# Changes to an antibody Fv directed at a Streptomyces DUF7739 protein

The target is a DUF7739 domain-containing protein from Streptomyces.

Target sequence: MGWSISHGGTCHGYSYSGVDELVHRCSGILTRRDLDRVKKVMRPGSGDAFKVKPKQAREVGEALVLAAGYLPPEWGDMARQIGQSALRAASANEPWMWS

Starting Fv, numbered sequentially along each chain: VH: QVQLVQSGAEVKKPGASVKVSCKASGYDDDSYAVSWVRQAPGQGLEWMGVILGGGSPQYAQKLQGRVTMTTDTSTSTAYMELRSLRSDDTAVYYCARPLSPNNYVWGQGTTVTVSS VL: DIQMTQSPSSLSASVGDRVTITCRASEDISSSVSWYQQKPGKAPKLLIYAADISLTGVPSRFSGSGSGTDFTLTISSLQPEDFATYYCQQNYYGATFGQGTKLEIK

All structures and binding effects described here are predictions from scoring modelled interfaces, not measurements.

## Heavy G53S/light S30N

Combining heavy G53S with light S30N gives a candidate that ranks lower than the starting design, which remains the current lead. Originally, heavy G53 shares a backbone hydrogen bond with target G28, and light S30 grazes target R80. The candidate cannot be placed reliably on the target, and the effects of the changes cannot be separated.

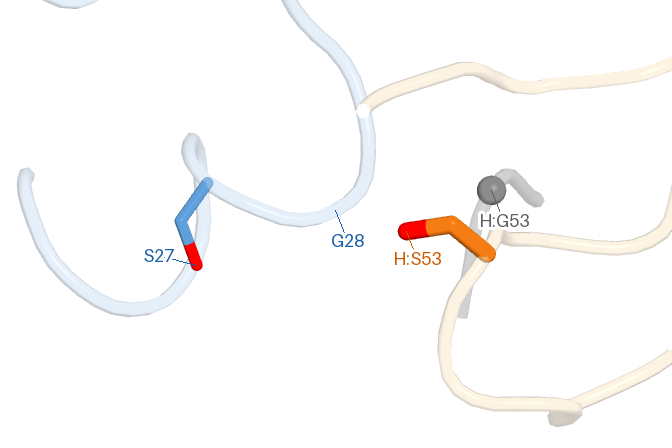
Heavy G53S beside target S27 and G28, with the old side chain gray, the new one orange and target residues blue. Dashes in these pictures mark polar contacts in a single prediction; the text counts only contacts that most of the models share.

## Heavy G53A

Heavy G53A alone is predicted to diminish binding. Again, no dependable binding arrangement emerges. The close backbone approach to target G28 may leave no room for even a methyl group, or may require a conformation that glycine adopts most easily.

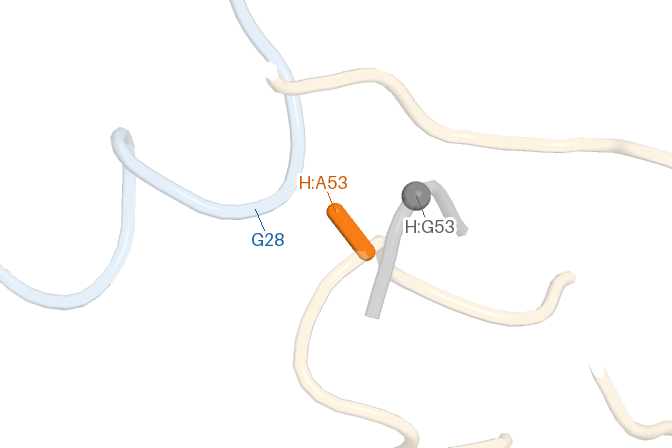
Heavy G53A next to target G28.

## Heavy P101V/Y104A

With heavy P101V/Y104A, the modelled interface deteriorates. Heavy P101 rests against target E62 and L66, whereas valine keeps only E62, and alanine cannot replace the hydrogen bond from heavy Y104 to target Y70. Light Y49 gains contact with target E62, while light Y92 loses its packing against target D77. Removing the tyrosine is a plausible cause, though it is not tested alone.

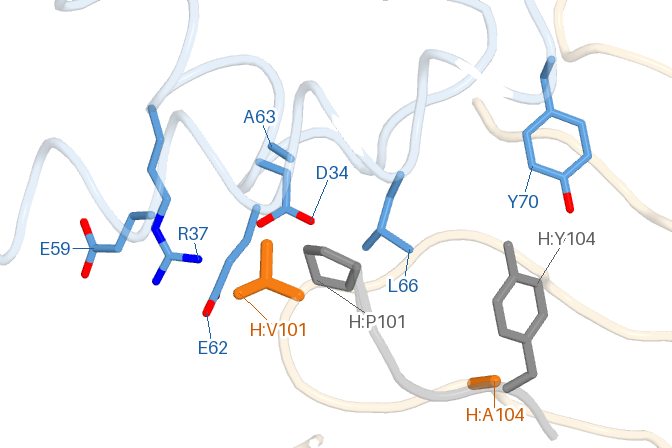
Heavy P101V/Y104A with target residues including E62, L66 and Y70.

## Heavy A33S/G53D

Heavy A33S/G53D is far inferior by the score. In the current lead, heavy A33 lies against target Y70 and heavy G53 bonds to target G28, but the candidate's placement is uncertain. Aspartate may crowd the glycine site, and serine may suit the aromatic neighbour less well than alanine does.

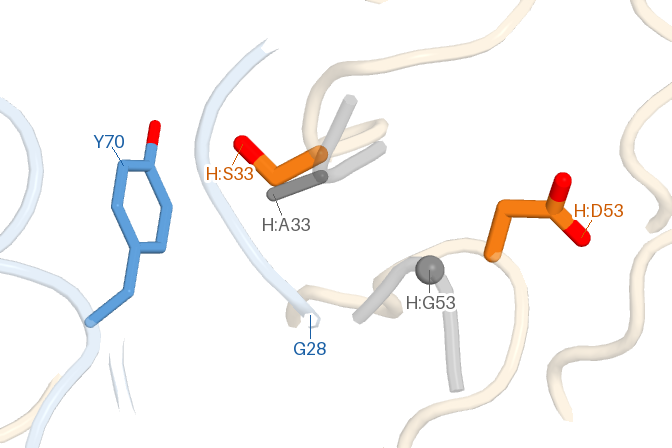
Heavy A33S/G53D laid onto the earlier design's pose, with target G28 and Y70.

## Heavy D28T

Heavy D28T is predicted to boost binding and is carried forward. Neither aspartate nor threonine at this CDR-H1 position touches the target consistently, so the contacts do not explain the gain.

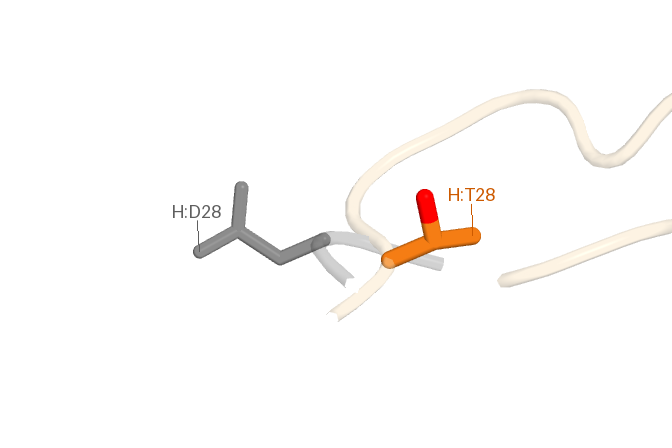
Heavy D28T, with no target residue close enough to be drawn.

## Heavy L52D

The heavy L52D candidate is predicted to bind far more weakly than the current lead. Leucine lightly touches target G28, I29 and Y70, while aspartate leaves the complex without a reliable model. A likely reason is the cost of stripping water from a charged group beside this largely nonpolar patch.

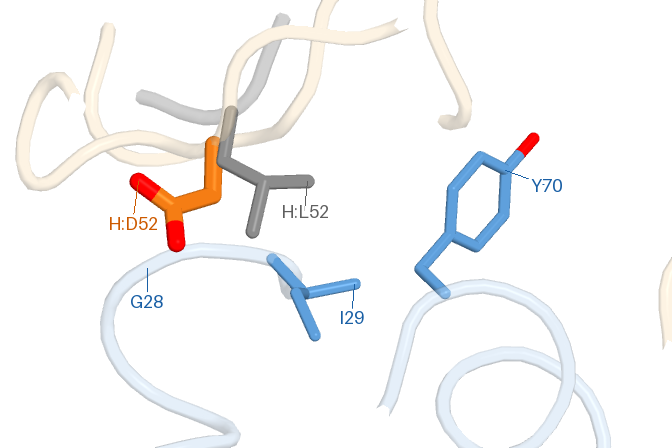
Heavy L52D near target G28, I29 and Y70.

## Heavy D30T/light Y93P

Heavy D30T/light Y93P ranks much lower. Heavy position 30 has no persistent contact before or after, but proline removes the packing of light Y93 against target P73. Heavy P98 also loses target Y70, although heavy N102 gains a hydrogen bond to target E62. The missing ring or a distorted CDR-L3 could be responsible, but neither change is isolated.

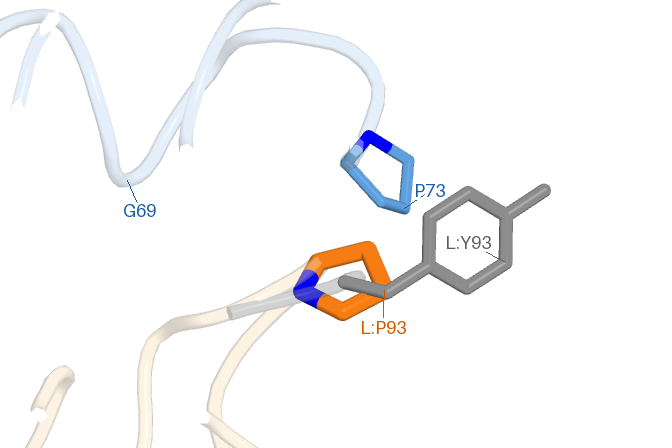
Light Y93P with target G69 and P73.

## Heavy P101V

On its own, heavy P101V leaves predicted binding essentially unchanged and is not kept. Both proline and valine sit against target E62 and L66, suggesting that either small nonpolar residue serves. This strengthens the suspicion that heavy Y104A caused the earlier decline.

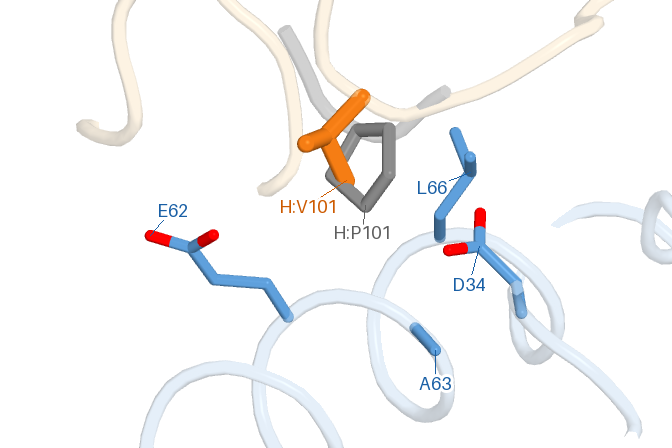
Heavy P101V among target D34, E62, A63 and L66.

## Light S30W

The modelled interface deteriorates sharply with light S30W. Serine only brushes target R80, and the tryptophan candidate has no trustworthy placement. Since the candidate carrying asparagine here also ranks lower, this site may have little room for larger side chains.

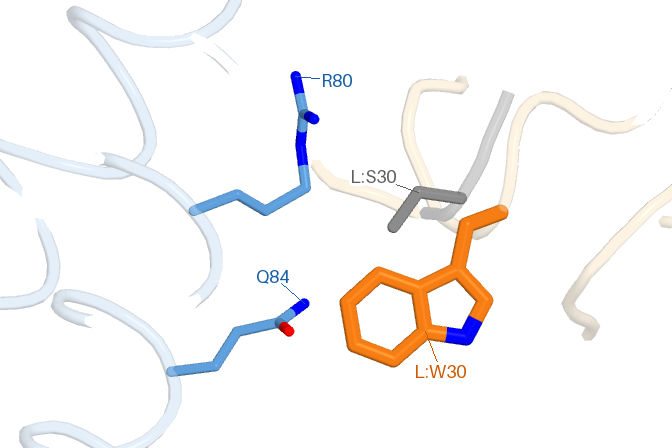
Light S30W laid onto the earlier design's pose, with target R80 and Q84.

## Heavy Y27L/Y32P

Heavy Y27L/Y32P is superior by the score and becomes the current lead, retaining heavy D28T. Heavy position 27 makes no lasting contact in either form. Where heavy Y32 only skims target G28, I29 and T31, proline settles against G28 and I29, and heavy S31 gains a hydrogen bond to the target I29 backbone.

Light S30 and Y49 now pack against target R80 and L66, respectively, while light S32 loses its hydrogen bond to target R80. Proline may shape CDR-H1 to fit the end of the target helix, although leucine could also influence the loop.

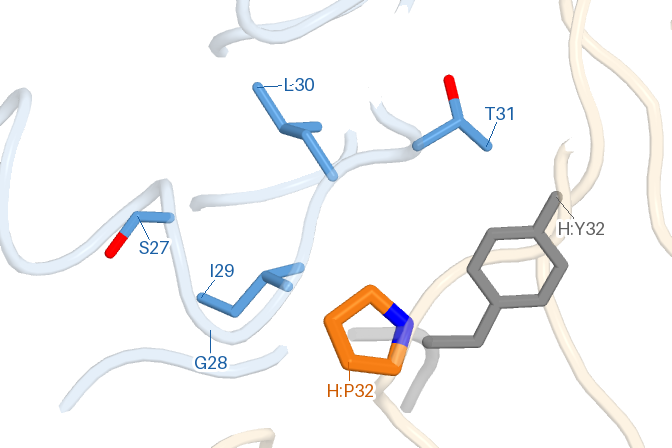
Heavy Y32P alongside target S27 through T31.

## Light N91Q

Light N91Q ranks about level with the current lead and is not adopted. Both amide side chains lie against target G69. A new hydrogen bond from heavy N102 to target E62 may offset the lost packing of heavy P98 with target Y70 and light I53 with target V65.

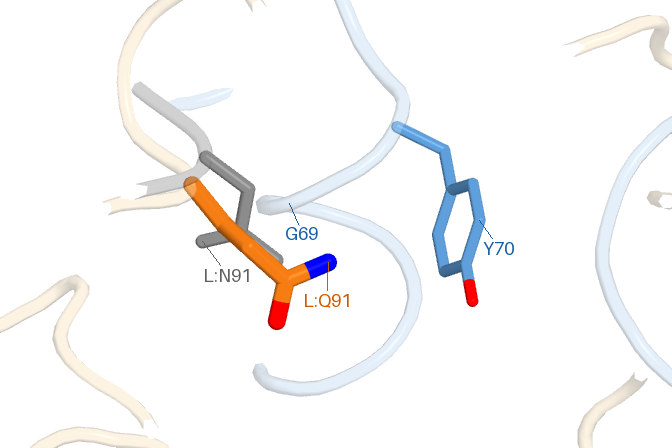
Light N91Q beside target G69 and Y70.

## Heavy D30E/P32K

Heavy D30E/P32K is predicted to diminish binding. Glutamate, like aspartate, scarcely reaches target T31. Lysine keeps contact with target G28 but trades packing against target I29 for a backbone hydrogen bond. Heavy P101 gains contact with target L66, and light S32 bonds to target R80 again. These contacts do not readily explain the decline, which might reflect the loss of proline's rigidity.

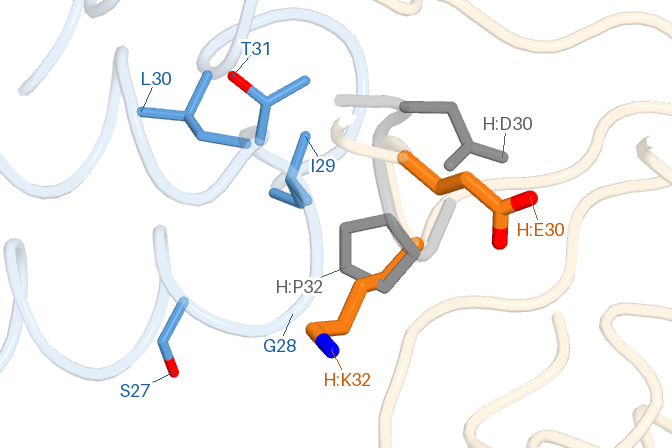
Heavy D30E/P32K with target S27 through T31.

## Heavy P101V/light S31D

Heavy P101V/light S31D makes no appreciable difference by the score, so the current lead stands. Heavy P101 now only grazes target R33, whereas valine packs against target E62 and L66. Light D31 preserves serine's hydrogen bond to target Q84 and adds a salt bridge to target R80.

Light S32 and Y92 also engage that arginine, but light S30, Y49 and I53 lose their packing against target R80, L66 and V65, respectively. The gains and losses may cancel.

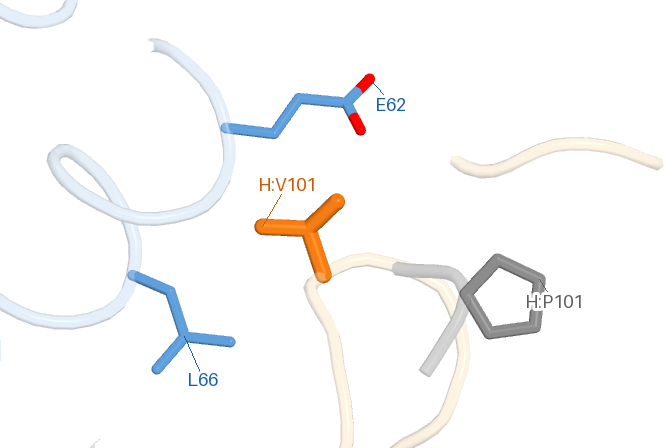
Heavy P101V near target E62 and L66, with the old binder laid onto the new pose.

## Heavy A33V/light N91Q

Predicted binding holds steady with heavy A33V/light N91Q, and neither change is retained. Valine keeps alanine's contact with target Y70 and also reaches target I29. Light position 91 stays against target G69, and heavy P101 gains target L66. Extra packing evidently need not raise a candidate's rank.

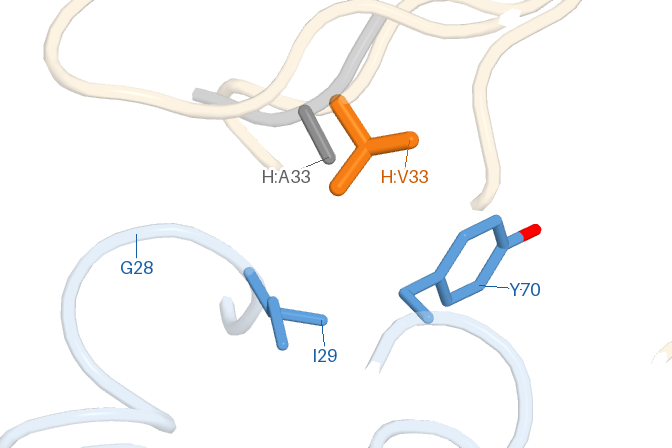
Heavy A33V with target G28, I29 and Y70.

## Heavy P101V/N102K

The heavy P101V/N102K candidate is predicted to bind more tightly and becomes the current lead. In place of proline's marginal contact with target R33, valine packs against target D34, E62 and A63, and its backbone hydrogen-bonds to D34. Heavy N102 hardly reaches target E62, but the longer, positively charged lysine forms a salt bridge with it.

CDR-H1 adjusts too. Heavy D29 exchanges its packing against target R32 and its bonds to the target R32 and R33 backbones for a salt bridge with R32. Heavy D30 packs against target T31, and heavy A33 gains a backbone hydrogen bond with target I29. Because valine alone is neutral in an earlier lead, charge pairing by lysine is a plausible contributor, but the changes may depend on each other.

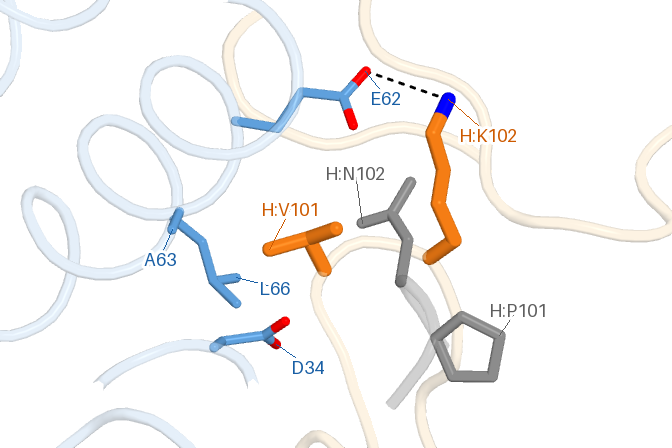
Heavy P101V/N102K near target D34, E62, A63 and L66, with the old binder laid onto the new pose.

## Heavy Y27L/D28T/Y32P/P101V/N102K

The best design overall carries heavy Y27L/D28T/Y32P/P101V/N102K with an unchanged light chain. It ranks far higher than the start, and its interface is modelled with confidence.

Final sequence: VH: QVQLVQSGAEVKKPGASVKVSCKASGLTDDSPAVSWVRQAPGQGLEWMGVILGGGSPQYAQKLQGRVTMTTDTSTSTAYMELRSLRSDDTAVYYCARPLSVKNYVWGQGTTVTVSS VL: DIQMTQSPSSLSASVGDRVTITCRASEDISSSVSWYQQKPGKAPKLLIYAADISLTGVPSRFSGSGSGTDFTLTISSLQPEDFATYYCQQNYYGATFGQGTKLEIK

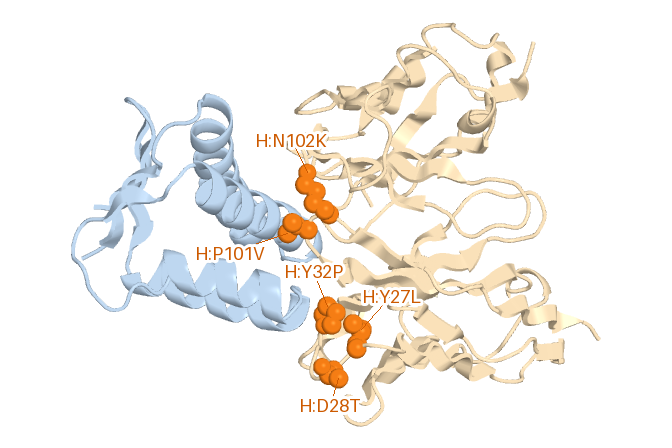
The final complex, with the target pale blue, the binder pale orange and side chains that differ from the start as orange spheres.

The predictions favor a close, largely nonpolar fit around target G28, I29, T31 and Y70, supplied by heavy P32, A33, V50 and L52, with glycine at heavy 53 for the backbone approach. They also favor complementary charges, with heavy D29 facing target R32 and heavy K102 facing target E62, the latter beside a small nonpolar residue at heavy 101. On the light chain, aromatic Y49 covers target V65 and L66, Y92 and Y93 meet the surface around target P73, and the small polar S32 hydrogen-bonds to target R80.

The predictions disfavor replacing heavy G53, placing an acid at heavy 52 or adding bulk at light 30. Less certainly, because the evidence comes from paired changes, they also argue against lysine at heavy 32 and against removing the tyrosines at heavy 104 and light 93.